# Shaping a minibinder against a DUF1801 protein

Our target is a DUF1801 domain-containing protein from Actinomycetes: MPYPKRDNPDDYFDRLEPHQRPHLDQLRAISNEYVDRVSEELRWNQPAYIADGTQWMLQAFKNHCSLRFTPAFFESWQQTVANAGYEHGAGFLKIRYDQEVPADLCRQLIDAKLSDAKLSE

We start from this 70-residue minibinder: LKVKDFKDFEEAYSWLMQVEIEQKGNFSISSLKVLTETFELLVKKDPDDEQANFVFSELKKRLKEKEASQ

A model of the two together, with the target as the first chain:
């Protein structure tokens, strides 16, 4: 069976399963608050937010979605994410579909990612 | 760069992203071989993981193309 390639970000979000759609639409809306500094594209068939390289990505899985950064950036955020009641991996926040999207935490993460890049310039 | 046995796609993808950044999106043949084998292990664990299968298929394609252009 051929893998389902997405043509563009709209196609990705249009093909989400019904149970994934509210969460991924919300994460996309949060991400689109930053379009003055990043562009929305696809990388490896998934939404990516690009400035001078990928800054963050959204990923949808069967039972959870993820807001993904690099392990180096996210390491200092792992405890904050856990204290808020969310699981995580080395570089990403995991949100089960039975949990609310932690919108303020997501904005804090994105703000920190973009502020770090801005300060190093 | 060595083949790794990740517990799931999300952890393997973190590593793929790191390698891609380090190589500026232009993987060497040796890196493509290691990446392809790593994602093959993932697909064997969960053959229905569409995202892992997509990445594995793309890595195989890039490896074949790069070897053909030598």
């Amino acid at each position: 069976m051929p893998y389902p390639k997405r043509d563009n970000p709209d196609d990705y979000f249009d093909r989400l399963e019904p149970h994934q759609r509210p969460h991924l639409d919300q994460l996309r809306a949060i991400s689109n608050e930053y379009v003055d500094r990043v562009s929305e594209e696809l990388r490896w068939n998934q939404p990516a937010y690009i400035a001078d390289g990928t800054q963050w990505m959204l990923q949808a899985f069967k039972n959870h979605c993820s807001l993904r950064f690099t392990p180096a950036f996210f390491e200092s955020w792992q405890q904050t994410v856990a204290n808020a009641g969310y699981e995580h991996g080395a570089g990403f926040l995991k949100i089960r579909y039975d949990q609310e999207v932690p919108a303020d935490l997501c904005r804090q993460l994105i703000d920190a990612k973009l502020s770090d890049a801005k300060l190093s310039e | 760069l060595k083949v790794k046995d990740f517990k799931d796609f999300e952890e393997a993808y973190s590593w793929l992203m790191q390698v891609e950044i380090e190589q500026k999106g232009n993987f060497s043949i040796s890196s493509l071989k290691v990446l392809t084998e790593t994602f093959e292990l993932l697909v064997k664990k969960d053959p229905d993981d569409e995202q892992a299968n997509f990445v594995f298929s793309e890595l195989k394609k890039r490896l074949k193309e790069k070897e053909a252009s030598q």

Let's begin with the site. The binder's first helix lies across the target's strands, where binder Glu10 hydrogen-bonds to target His64 and Ser66, and binder Ser14 to target Arg68. On the third helix, binder Phe54 meets target loop residues Tyr3, Lys5, Trp44 and Asn45. Side chains from both helices gather around that tryptophan.

Every structure and binding outcome here comes from a structure prediction model, with nothing measured in the lab. We compare each variant with the best design so far, which we call the template.

## F9V

We replace Phe9 in the binder's first helix with valine, and predicted affinity rises. The phenylalanine rests against target Phe61, which valine only grazes. Nearby, binder Glu10 gains a salt bridge to target Arg68, binder Ser14 hydrogen-bonds to the backbone of target Phe69, and binder Tyr13 trades target Trp44 and Met57 for Gln59. A smaller side chain may let the helix settle more favorably. We carry F9V forward.

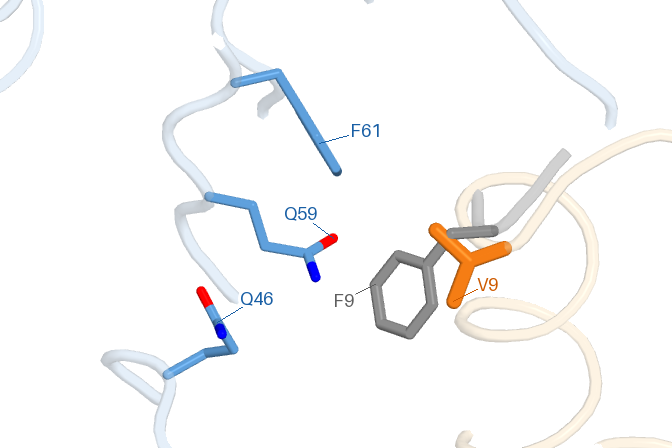
F9V beside target Gln46, Gln59 and Phe61, with the old side chain gray, the new one orange and target residues blue. Throughout, dashed lines are the polar contacts of just the one model drawn; the text counts only contacts that most of the models share.

## E50P

Proline at binder position 50, in the third helix, leaves predicted affinity about the same. The original glutamate touches target Met1 and Tyr3. Proline gives up Met1, but stays against Tyr3 and adds a hydrogen bond between their backbones, perhaps an even trade. The template stands.

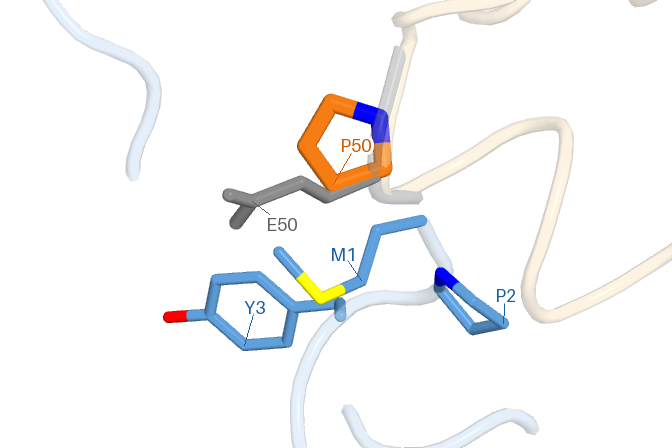
E50P with target Met1, Pro2 and Tyr3.

## E50Y

With tyrosine there instead, the variant roughly matches the template in silico. The ring covers target Met1 and Tyr3, as glutamate does, so an aromatic surface seems to add little. We keep Glu50.

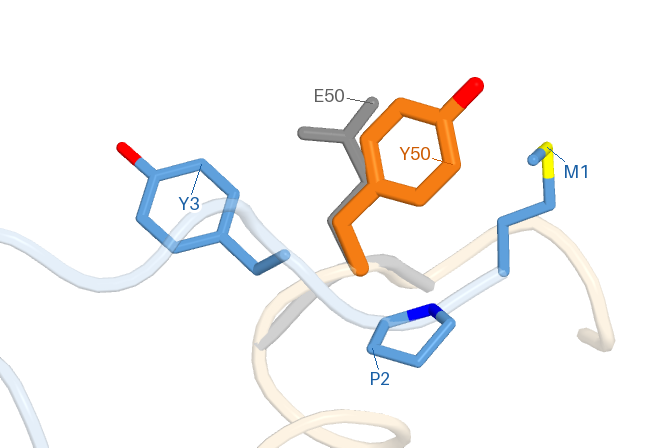
E50Y beside target Met1, Pro2 and Tyr3.

## R62M

Farther along the third helix, changing binder Arg62 to methionine makes no clear difference to predicted binding. Both side chains lean on target Trp44, suggesting that this contact does not need arginine's charge. Arg62 stays.

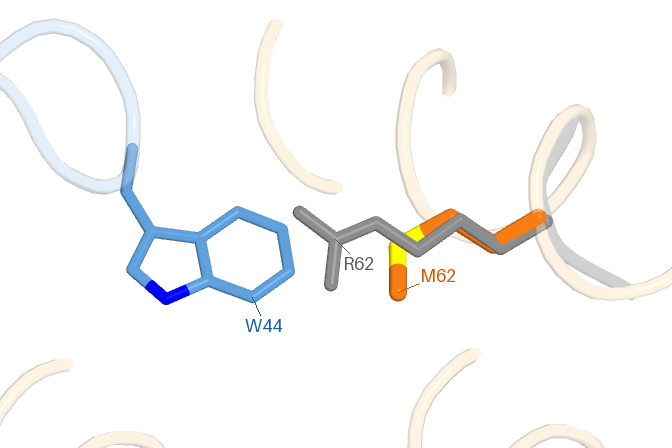
R62M next to target Trp44.

## E50W

Back at binder position 50, tryptophan is predicted to bind about as well as glutamate. It reaches target Pro2 in addition to Met1 and Tyr3. Notice that covering more of the target's N-terminus brings no evident benefit, and the template is unchanged.

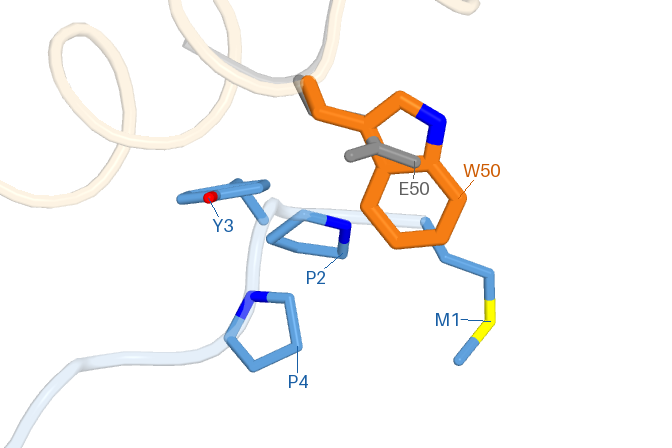
E50W with target Met1, Pro2, Tyr3 and Pro4.

## Q51I

Next door, binder Gln51 becomes isoleucine, and predicted affinity holds steady. The side chain keeps target Phe61 and exchanges Tyr3 for Gln46. On the first helix, binder Tyr13 returns to target Trp44 and Met57, while binder Glu10 loses its salt bridge. These shifts may cancel out, and we retain Gln51.

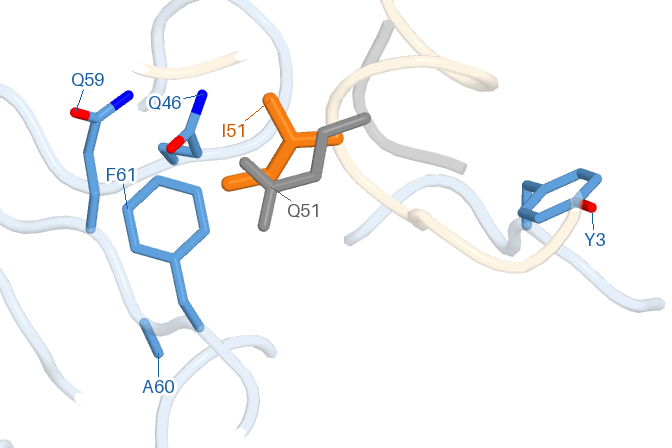
Q51I among target Tyr3, Gln46, Gln59 and Phe61.

## F54L

When binder Phe54 becomes leucine, the variant underperforms in silico. Phenylalanine spans target Tyr3, Lys5, Trp44 and Asn45, whereas leucine reaches only Tyr3 and Asn45. The salt bridge from binder Glu10 also disappears. Leucine is still hydrophobic, so the likely lesson is that this patch needs the breadth of a ring. Phe54 remains.

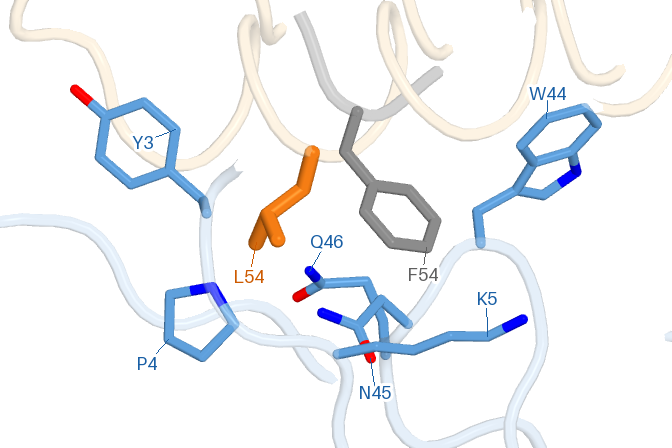
F54L with target Tyr3, Lys5, Trp44 and Asn45.

## S14W

Tryptophan in place of binder Ser14 is predicted to bind far worse. Serine hydrogen-bonds to target Arg68 and the Phe69 backbone while touching Pro71. Tryptophan keeps only Pro71. Binder Glu10 also loses its salt bridge, and binder Glu11 its bond to the backbone of target Ala90. The bulky ring probably cannot fit this close polar spot without disturbing its neighbors. We keep serine.

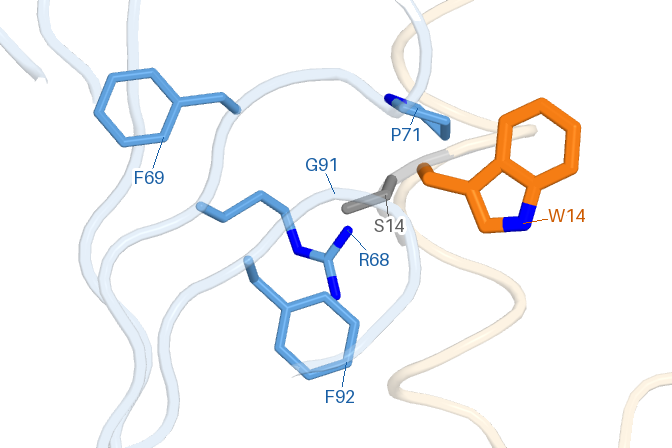
S14W among target Arg68, Phe69, Pro71 and Phe92.

## F27V

In a binder loop, we change Phe27 to valine, and the variant outperforms the template in silico. Phenylalanine touches target Trp44, but valine has no lasting contact with the target. Elsewhere, binder Tyr13 gains target Phe61, and binder Ser14 nestles against target Arg68 and Phe92, though its hydrogen bond to Arg68 goes. The local contacts don't explain the gain, which may be indirect. F27V joins F9V in the template.

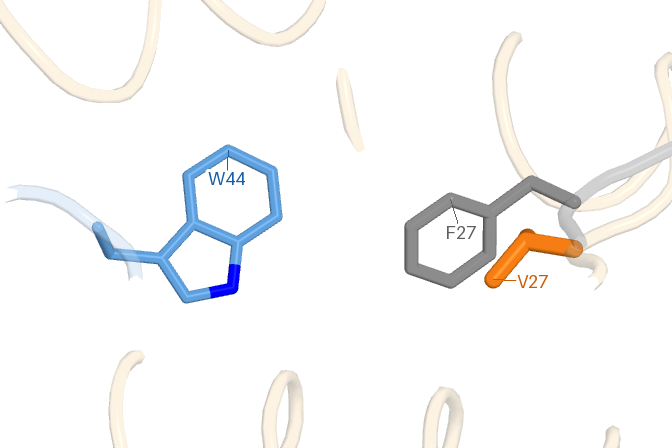
F27V and target Trp44.

## E50V

Valine at binder position 50 lowers predicted affinity. It keeps glutamate's contact with target Tyr3 but loses Met1. Proline also loses Met1, on the previous template, yet adds a backbone hydrogen bond. Valine may suffer because it offers no such compensation, and we leave it out.

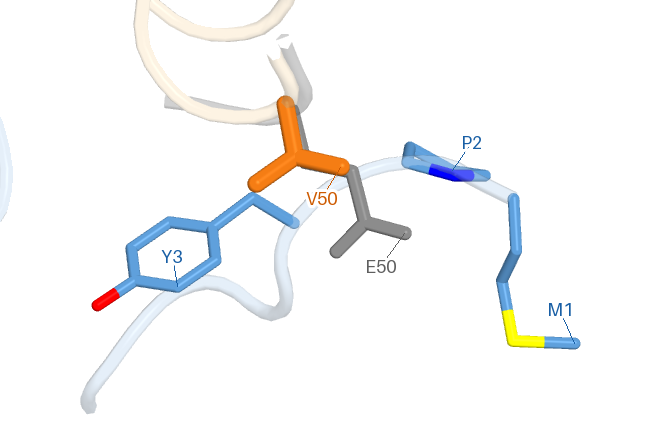
E50V near target Met1, Pro2 and Tyr3.

## E50N

Asparagine at the same position performs on a par with the template in silico. It lies against target Tyr3 and hydrogen-bonds to the backbone of Met1, so it engages glutamate's partners without a charge. That appears sufficient, but offers no advantage, and Glu50 stays.

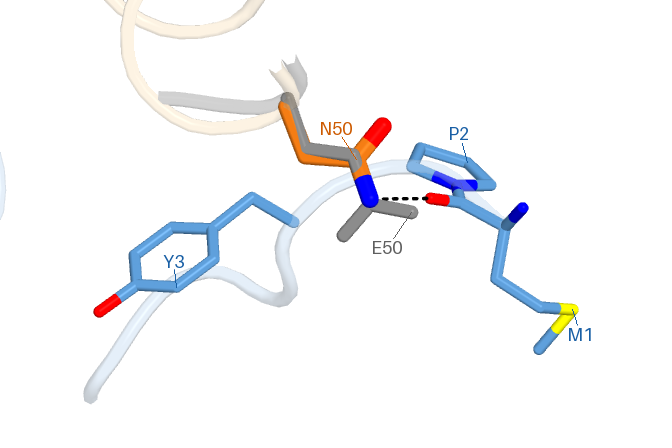
E50N alongside target Met1, Pro2 and Tyr3.

## S14Q

Changing binder Ser14 to glutamine makes the design less likely to bind, by the model. Serine sits among target Arg68, Pro71 and Phe92 and bonds to the Phe69 backbone. Glutamine instead touches target Phe61 and bonds to Arg68, and the whole binder shifts. Binder Glu10 loses its polar links to target His64, Ser66 and Arg68. Together with tryptophan, this suggests that the spot has little room even for a polar replacement. Ser14 is retained.

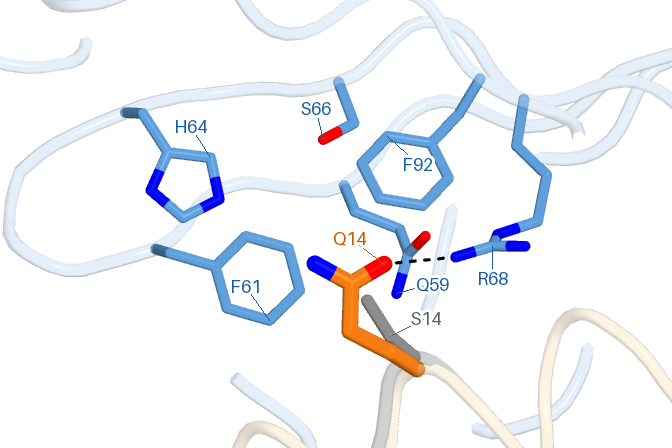
S14Q, with the old binder overlaid on the new pose, near target Phe61, His64, Ser66 and Arg68.

## Y13Q

Glutamine in place of binder Tyr13 is predicted to bind better. Tyrosine lies against target Gln59, Phe61 and Arg68. Glutamine keeps Arg68 and hydrogen-bonds to target Gln46 and Gln59. An amide both donates and accepts hydrogen bonds, which plausibly suits these polar partners. Binder Glu50 and Gln51 also gain bonds to the backbones of target Tyr3 and Trp44, respectively, although binder Glu10 loses its salt bridge. Y13Q enters the template.

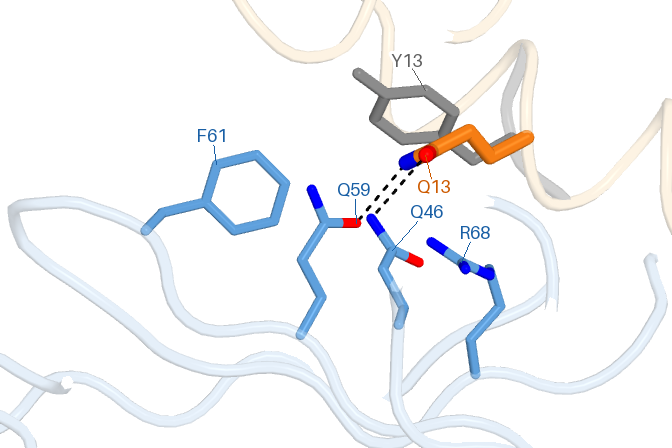
Y13Q among target Gln46, Gln59, Phe61 and Arg68.

## Q18K

We swap binder Gln18, on the first helix, for lysine, and predicted affinity falls. Glutamine fits against target Thr70 and Pro71 and hydrogen-bonds to the Ala72 backbone. Lysine merely brushes Thr70 and Pro71, and neighboring binder Met17 loses target Trp56 and Met57. The charged amine seems a poor substitute for the amide here, so Gln18 stays.

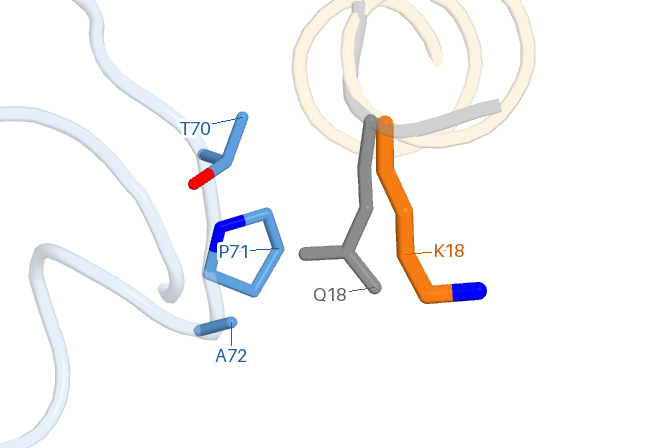
Q18K beside target Thr70, Pro71 and Ala72.

## R62I

Isoleucine at binder position 62 leaves modelled binding essentially level. Like arginine and methionine, it rests on target Trp44, which apparently accepts several shapes of hydrocarbon at this position. The template keeps arginine.

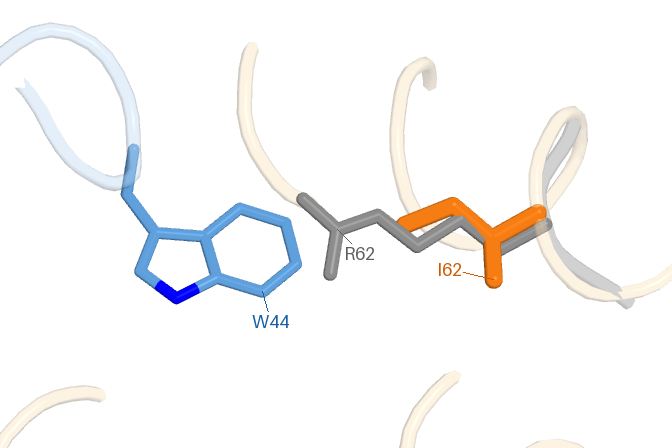
R62I next to target Trp44.

## N53T

Replacing binder Asn53 with threonine, in the third helix, gives a near tie in silico. Both small polar residues touch target Met1 and Pro2, and the other contacts are undisturbed. We stay with Asn53.

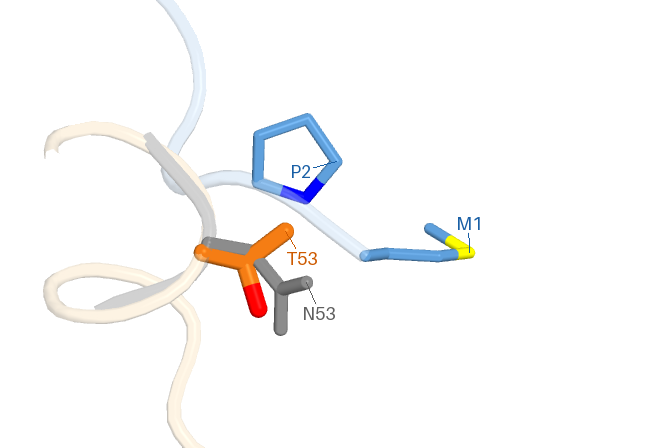
N53T with target Met1 and Pro2.

## L59N

With asparagine replacing binder Leu59, the variant is predicted to bind worse. Both residues contact target Trp44, but binder Glu20 loses its hydrogen bond to that tryptophan, and binder Glu50 its backbone bond to target Tyr3. Leucine probably provides a nonpolar surface and helical support that asparagine cannot match. Leu59 is kept.

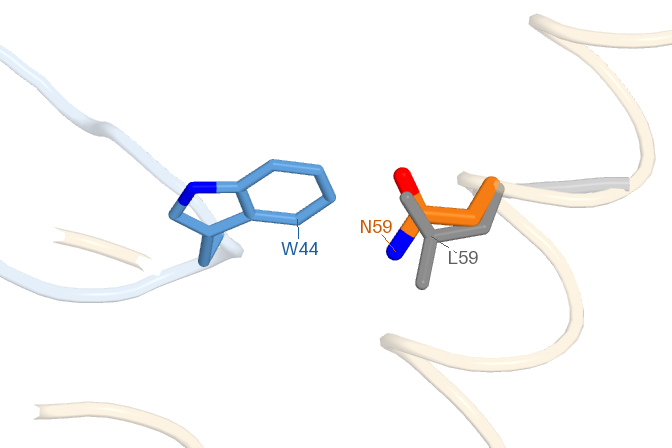
L59N beside target Trp44.

## F9V, Y13Q and F27V together

The best design of the series carries these three mutations and is predicted to bind far better than the start, with a confidently modelled interface.

Here is its sequence: LKVKDFKDVEEAQSWLMQVEIEQKGNVSISSLKVLTETFELLVKKDPDDEQANFVFSELKKRLKEKEASQ

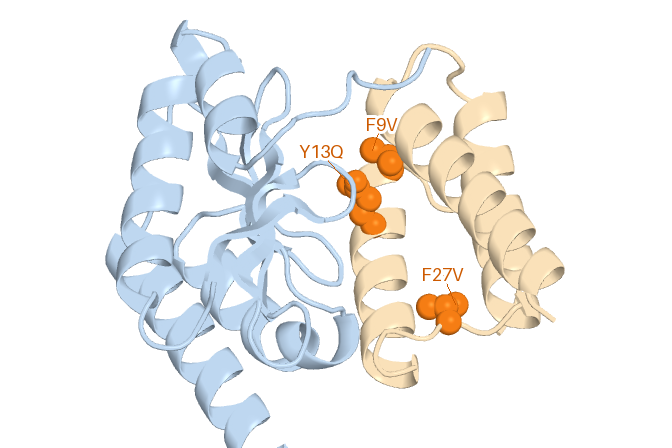
The whole final complex, with the target pale blue, the binder pale orange and the side chains changed by F9V, Y13Q and F27V as orange spheres.

So what does this target want? On the binder's first helix, the predictions favor well-fitted polar side chains: glutamine at 13 for target Gln46 and Gln59, a small serine at 14 near the backbone of target Phe69, and glutamine at 18 for the backbone of target Ala72. Binder Glu10, Glu11 and Met17 also carry this face, though no variant tests them directly.

Around target Trp44, the predictions favor a broad aromatic ring at binder position 54 and a hydrophobic leucine at 59. Binder positions 50, 51, 53 and 62 tolerate most of the substitutions tried, without gaining from them. At binder positions 9 and 27, valine is preferred even though it touches the target less.

For predicted binding, then, the things to avoid in the binder are a large side chain at 14, lysine at 18, valine at 50, leucine at 54, asparagine at 59, and the original aromatic rings at 9, 13 and 27.